# Side-chain swaps in a nanobody against the ribonuclease P protein

The ribonuclease P protein component from Gammaproteobacteria poses a mixed chemical problem. The site considered here spans helices and loops, with aromatic rings, exposed backbone and charges of both signs close together. A binder has to cover all of these while compensating polar groups for the water they lose.

The target sequence: MIKISQKFIKSSRIQRAEDFRKTFQQGEKQKRGGLVVYVKPNDLGFARVGLVISKKIVPNAINRNRLKRLIRESFRLNQQRLPDVDIIVVVTRRSLYNNQVFLCDLDKQWSSLAISYNRA

The starting nanobody: QLQLVESGGGLVQAGGSMRLSCAASPTFEIVQVGWHRQAPGKQRELVARIQGSTTYYDDSVKGRFTISRDNTKNTVYLQMNSLKVEDTAVYYCAATVSLNGSPSDLKRYWGQGTQVTVSS

Folding the sequences together gives this model.
Amino acid sequence: MIKISQKFIKSSRIQRAEDFRKTFQQGEKQKRGGLVVYVKPNDLGFARVGLVISKKIVPNAINRNRLKRLIRESFRLNQQRLPDVDIIVVVTRRSLYNNQVFLCDLDKQWSSLAISYNRA
Amino acid sequence: QLQLVESGGGLVQAGGSMRLSCAASPTFEIVQVGWHRQAPGKQRELVARIQGSTTYYDDSVKGRFTISRDNTKNTVYLQMNSLKVEDTAVYYCAATVSLNGSPSDLKRYWGQGTQVTVSS
Repeated sequence: MIKISQKFIKSSRIQRAEDFRKTFQQGEKQKRGGLVVYVKPNDLGFARVGLVISKKIVPNAINRNRLKRLIRESFRLNQQRLPDVDIIVVVTRRSLYNNQVFLCDLDKQWSSLAISYNRA
Repeated sequence: QLQLVESGGGLVQAGGSMRLSCAASPTFEIVQVGWHRQAPGKQRELVARIQGSTTYYDDSVKGRFTISRDNTKNTVYLQMNSLKVEDTAVYYCAATVSLNGSPSDLKRYWGQGTQVTVSS
């Protein structure tokens, strides 16, 4: 039971609509398999994540929740090595393939960001 | 407004140890705090970060430096062991705080810096 980290978990998510909009508008778009991400530097000292999983692409709520858990857990395990960027992960139709492929694509995406944005 | 005050810097011989402190006043909920350093003619670079219970270290200091946090105060420490001449720099702490207790309302503050000089 780790209760003291709940506020930390919430602060690691992009919550303000304005920050989402700026990341979409000003961020660098990157594709990897069924994943599309938008990446924008922030001045917060740590990486944040936002998710876009539309009902149009993933109609089943159970599958949407599954994808949210996969992305959030993968981000949590990799956050410490990520640069100070806001990252929006957009799930596309190809993201529905299977969990192993999806997790592999996520891991490759995190590694790519660590290399591409590690300069200040 | 929040003020960050670094202390503990000074002159030390190579191979020696030194401990830096960063105290926040007044008390705010600190989401993340890190130590950065800027050597003459170089850009400011992240040295170590603590976010929740998770730590990160730059490869150049890994195994020699330890960041820690005093849970009873908004004070963060950087223990620096096996110091090298190339560790000579002005060291800054930077903290990201949650304003009004809101995880969506984050602001980053910088201290004024403390000089660390490692002589051979």

All structures, and all judgments of whether a swap helps, hurts or preserves binding, are computed rather than measured. Each variant is compared with its parent, the best design so far. Every swap is in the binder, whose binding loops are CDR1, CDR2 and CDR3. Numbering runs sequentially along each chain and follows no antibody scheme.

## Arginine in place of Gln51

With arginine in place of Gln51, the predicted binding outlook is negative. In the parent, this CDR2 glutamine rests against the target's Phe8 and Phe46. The variant cannot be placed reliably, but a charge is plausibly costly to bury beside those rings. The parent stays.

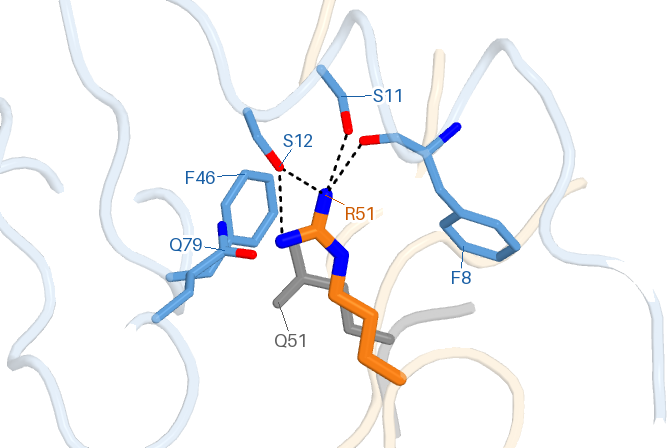
Arginine (orange) in place of Gln51 (gray), with target residues including Phe8, Phe46 and Gln79 in blue. Each close-up shows one of several predicted models, with close polar atoms joined by dashes; the text counts only contacts that most of the models share.

## Glutamine in place of Glu29

For glutamine in place of Glu29, the computed verdict is an impaired binder. The CDR1 glutamate forms a salt bridge with the target's Lys7. No dependable pose emerges for the variant, but glutamine keeps the size and drops the charge, which suggests that the charge matters.

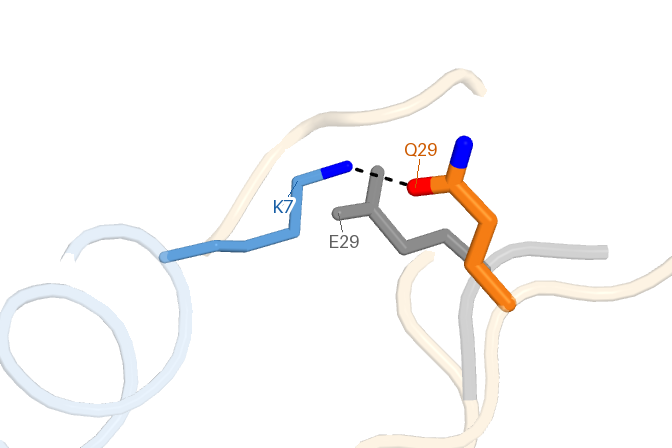
Glutamine in place of Glu29, with the target's Lys7.

## Valine in place of Thr96, threonine in place of Pro103

Once valine replaces Thr96 and threonine replaces Pro103, the modelled interaction is severely undermined. In the parent's CDR3, Thr96 hydrogen-bonds to the backbone of target Leu44 and touches target Phe46, while Pro103 lies against the target's Lys10 and Ser11.

Valine lacks a hydroxyl, and losing proline may loosen the loop. With the pose uncertain and both swaps made together, neither can be singled out.

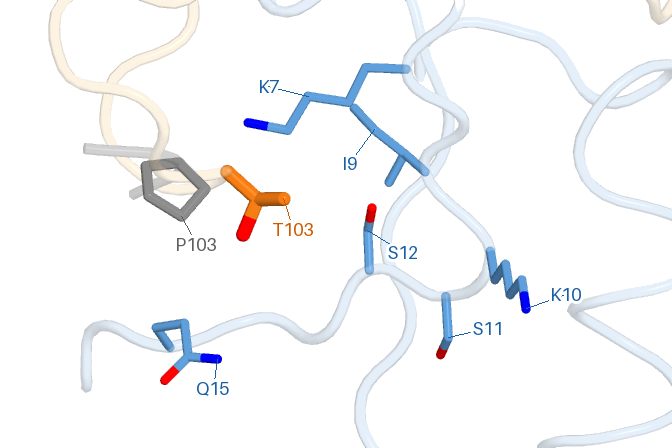
Threonine in place of Pro103, with target residues including Lys10 and Ser11.

## Threonine in place of Val31, asparagine in place of Arg108

Set against the parent, the variant with threonine in place of Val31 and asparagine in place of Arg108 has far inferior predicted binding. Val31 in CDR1 contacts the target's Ser11 and Phe46. Arg108 in CDR3 leans on target Leu44 and forms a salt bridge with target Asp84.

The new contacts are unresolved. Added polarity beside the ring, the missing positive charge, or both could be responsible.

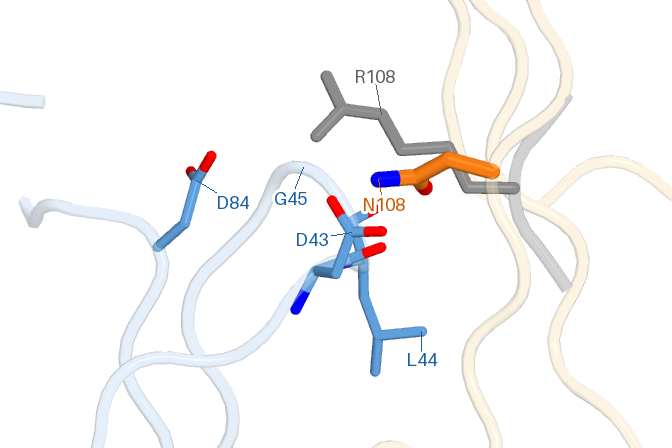
Asparagine in place of Arg108, laid onto the parent's pose, with target Leu44 and Asp84.

## Tryptophan in place of Thr96

The variant with tryptophan in place of Thr96 is predicted to bind far less tightly than the parent. It has no trustworthy pose, but this time the loss traces to one position. A double ring probably cannot fit where threonine reaches the backbone of target Leu44.

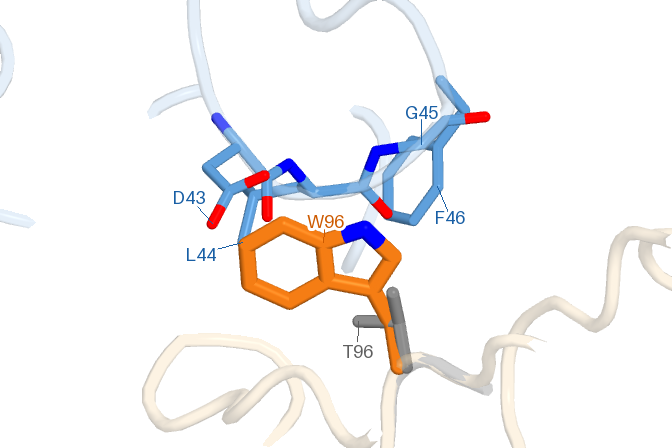
Tryptophan in place of Thr96, laid onto the parent's pose, with target Asp43 through Phe46.

## Aspartate in place of Thr96, histidine in place of Arg108

With aspartate in place of Thr96 and histidine in place of Arg108, the computed outlook is strongly negative. The variant's placement is uncertain. In the parent's arrangement, aspartate would bring a charge beside target Phe46, and the shorter, mostly neutral histidine would be a poor partner for target Asp84. Either might account for the loss.

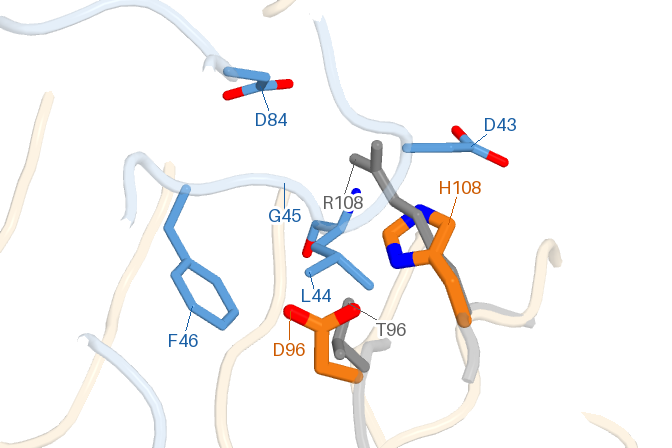
Aspartate in place of Thr96 and histidine in place of Arg108, laid onto the parent's pose, with target Leu44, Phe46 and Asp84.

## Tyrosine in place of Gln32, methionine in place of Thr96

For tyrosine in place of Gln32 and methionine in place of Thr96, the predicted verdict is a badly impaired binder. Gln32 in CDR1 hydrogen-bonds to the backbone of target Gly45 and, like Thr96, touches target Phe46. Both swaps add bulk against the same loop, so crowding is plausible, though no reliable structure confirms it.

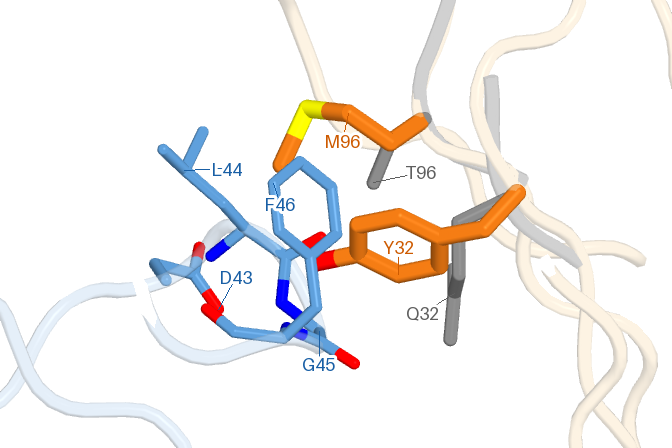
Tyrosine in place of Gln32 and methionine in place of Thr96, laid onto the parent's pose, with target Asp43 through Phe46.

## Arginine in place of Glu29

Once arginine replaces Glu29, the predicted interaction is sharply weakened. The model settles on no clear arrangement, but reversing the charge would turn the attraction to target Lys7 into repulsion.

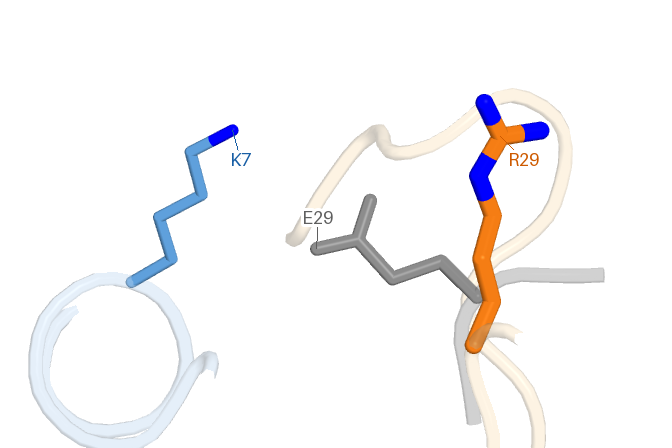
Arginine in place of Glu29, with the target's Lys7.

## Lysine in place of Glu29

Compared with the parent, the variant with lysine in place of Glu29 has far inferior computed binding. Its contacts are also uncertain. Still, a neutral residue here hurts and both positive ones hurt more, as expected if pairing with target Lys7 is what counts. The starting design remains the parent.

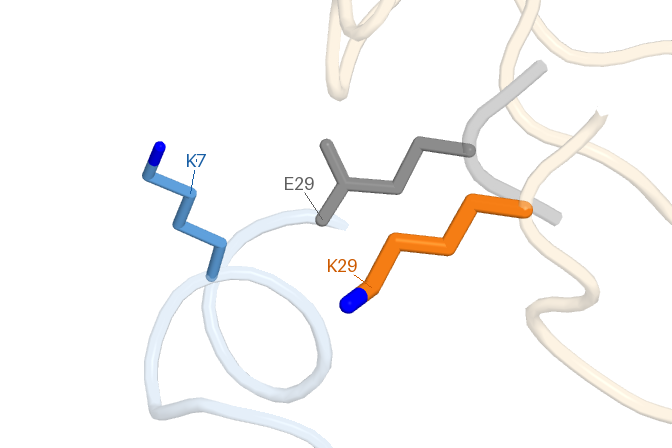
Lysine in place of Glu29, with the target's Lys7.

## Methionine in place of Gln51

The variant with methionine in place of Gln51 is expected to bind more tightly, and it becomes the parent. Methionine keeps the contacts with target Phe8 and Phe46 and adds target Gln79. A flexible, nonpolar chain probably suits these rings better than glutamine's amide or arginine's charge.

Elsewhere, the binder's Thr54 gains a backbone hydrogen bond to target Gln80, its Tyr56 meets that same residue, and its Arg108 reaches target Gly45. Binder Gln32 loses its hydrogen bond to that glycine.

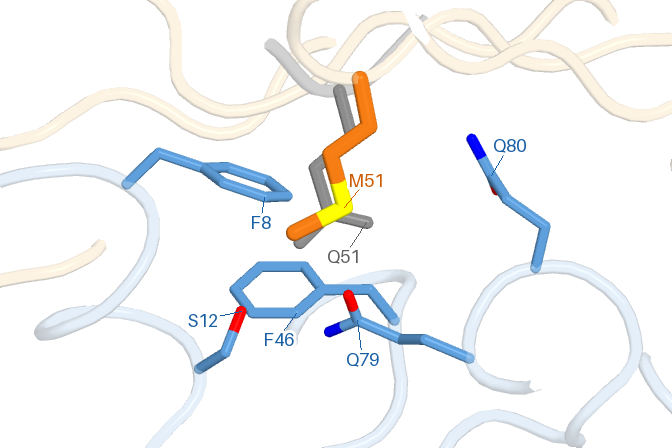
Methionine in place of Gln51, with target Phe8, Phe46, Gln79 and Gln80.

## Tyrosine in place of Thr96

With tyrosine in place of Thr96, the modelled outlook is strongly negative. As with tryptophan, no convincing pose results. Tyrosine has a hydroxyl, but presumably carries it too far out, on too large a ring, to reproduce threonine's bond to target Leu44.

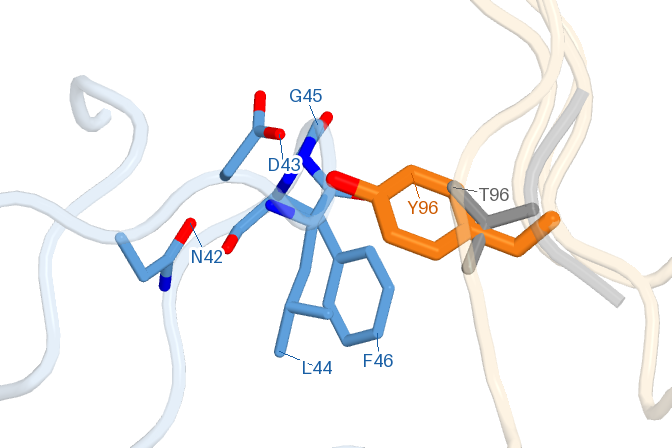
Tyrosine in place of Thr96, laid onto the parent's pose, with target Asn42 through Phe46.

## Aspartate in place of Ser53

For aspartate in place of Ser53, the computed verdict is an equivalent binder. The CDR2 serine hydrogen-bonds to the backbone of target Lys3, whereas aspartate finds no lasting contact. That bond, near the end of the target chain, seems to be worth little. The parent is unchanged.

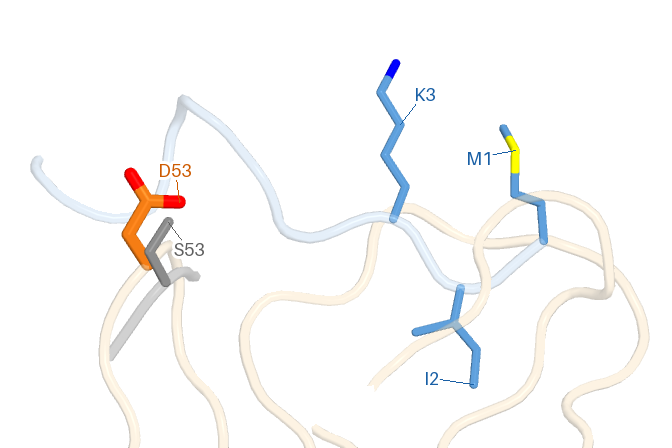
Aspartate in place of Ser53, with target Met1, Ile2 and Lys3.

## Methionine in place of Tyr56

Once methionine replaces Tyr56, the predicted interaction is undermined. The CDR2 tyrosine lies against the target's Gln80 and Arg119, while methionine only grazes the glutamine. Binder Arg108 also loses touch with target Gly45. These losses may contribute, but they do not establish the cause.

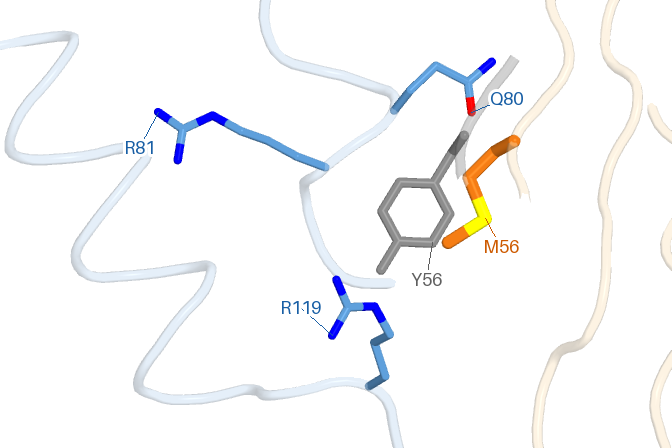
Methionine in place of Tyr56, with target Gln80, Arg81 and Arg119.

## Leucine in place of Tyr56

Set against the parent, the variant with leucine in place of Tyr56 is about equal in predicted binding, and it is not kept. Leucine also just brushes target Gln80, and binder Arg108 again leaves target Gly45. Target Gln80 loses a hydrogen bond from binder Arg49 but gains contact with binder Met51, and the backbone of binder Pro103 bonds to target Ser11.

Those gains may compensate, although the contacts at position 56 do not explain why leucine fares better than methionine.

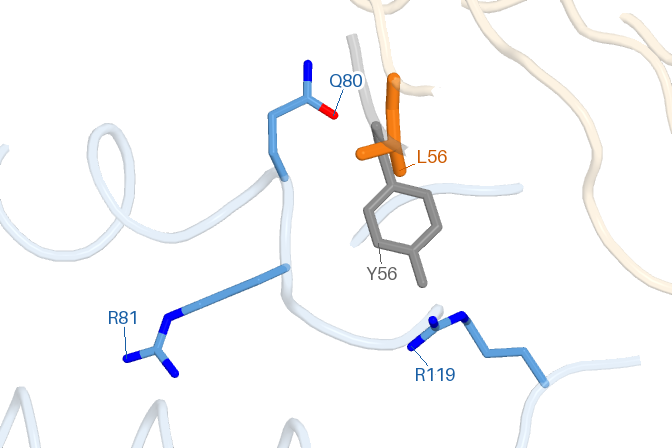
Leucine in place of Tyr56, with target Gln80, Arg81 and Arg119.

## Aspartate in place of Ser53, isoleucine in place of Ser98

The variant with aspartate in place of Ser53 and isoleucine in place of Ser98 is predicted to bind more tightly, and both swaps carry forward. Ser98 in CDR3 has no stable partner, whereas isoleucine lies against target Lys7, plausibly along its hydrocarbon stem. Aspartate again gives up the bond to target Lys3.

Binder Pro103 gains contact with target Lys7 and a backbone hydrogen bond to target Ser11, and binder Met51 reaches target Gln80. Because aspartate alone is neutral, isoleucine is the likely source of the gain.

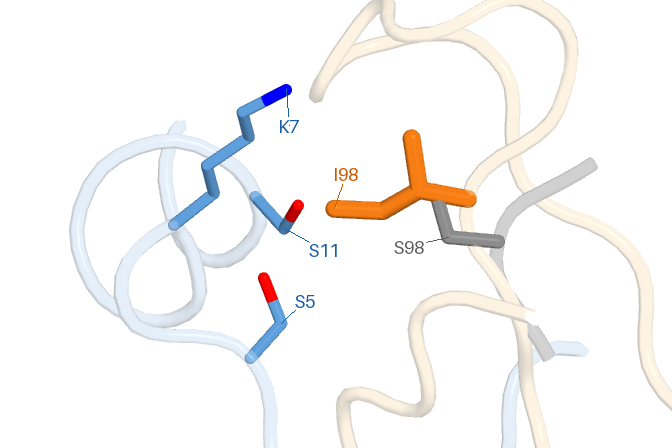
Isoleucine in place of Ser98, with target Ser5, Lys7 and Ser11.

## Alanine in place of Gln32

With alanine in place of Gln32, the predicted outlook is positive, making this the new parent. The glutamine, already without its hydrogen bond, touches target Gly45 and Phe46, and alanine keeps only the latter contact. Meanwhile, binder Val31 reaches target Ile4 and binder Asp53 meets target Ser5. Trimming the side chain may let its neighbors settle closer.

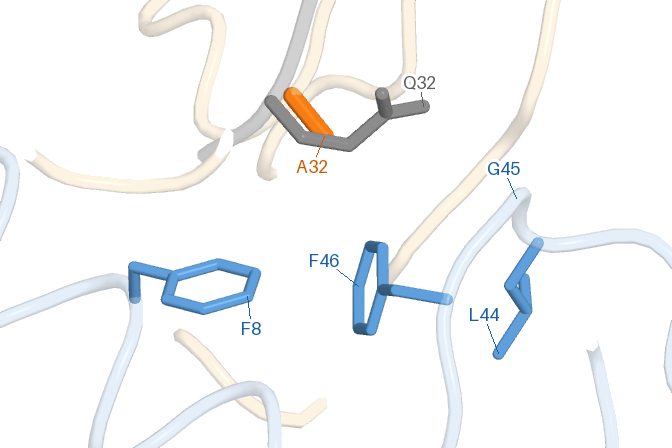
Alanine in place of Gln32, with target Phe8, Gly45 and Phe46.

## Aspartate in place of Glu29, asparagine in place of Asp105

For aspartate in place of Glu29 and asparagine in place of Asp105, the computed verdict is an equivalent binder, so the parent stays. The shorter acid retains the salt bridge to target Lys7 and also touches target Ile4. In CDR3, Asp105 forms a salt bridge with target Arg16, which asparagine scarcely contacts. Both swaps may be harmless, or their effects may cancel.

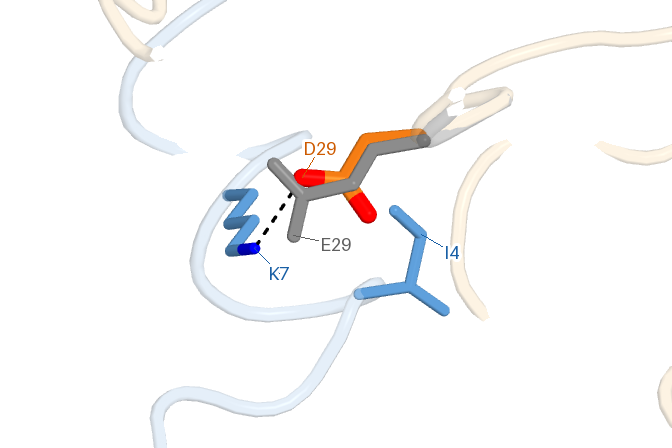
Aspartate in place of Glu29, with target Ile4 and Lys7.

## What this target wants from a binder

The best design carries alanine in place of Gln32, methionine in place of Gln51, aspartate in place of Ser53 and isoleucine in place of Ser98. Its predicted binding is far better than the start's, and its interface is modelled with confidence.

Its sequence: QLQLVESGGGLVQAGGSMRLSCAASPTFEIVAVGWHRQAPGKQRELVARIMGDTTYYDDSVKGRFTISRDNTKNTVYLQMNSLKVEDTAVYYCAATVILNGSPSDLKRYWGQGTQVTVSS

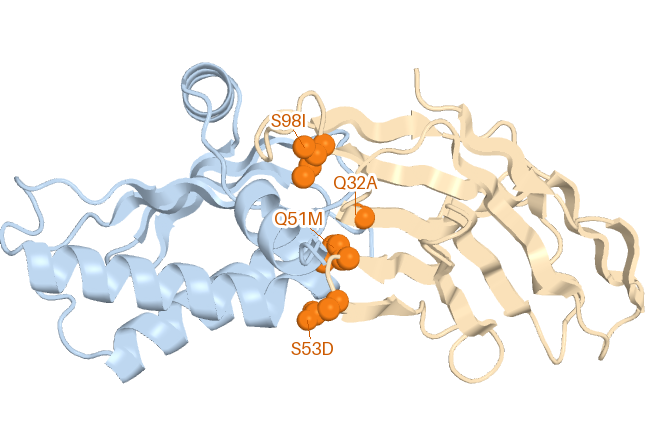
The whole final complex, with the target pale blue, the binder pale orange and side chains that differ from the start as orange spheres.

The predictions favor largely nonpolar cover for the target's Phe8 and Phe46, supplied by the binder's Val31, Ala32, Met51 and Leu106. Binder position 51 does best with methionine and poorly with arginine, and position 32 benefits from being small. At binder position 96, they favor threonine, which bonds to the target's loop backbone. Large aromatic rings there are very costly, as is every double swap that removes the threonine.

Around target Lys7, the predictions favor an acid at binder position 29 and probably a nonpolar side chain at 98. A neutral amide at 29 is best avoided, and a positive charge even more so.

The binder's Arg49 and Arg108 pair with target Asp84, and its Pro103 sits against target Lys10 and Ser11. All three look worth keeping, though none is tested alone. The predictions leave more freedom at binder position 53, perhaps at 105, and at 56, which accepts leucine but suffers with methionine.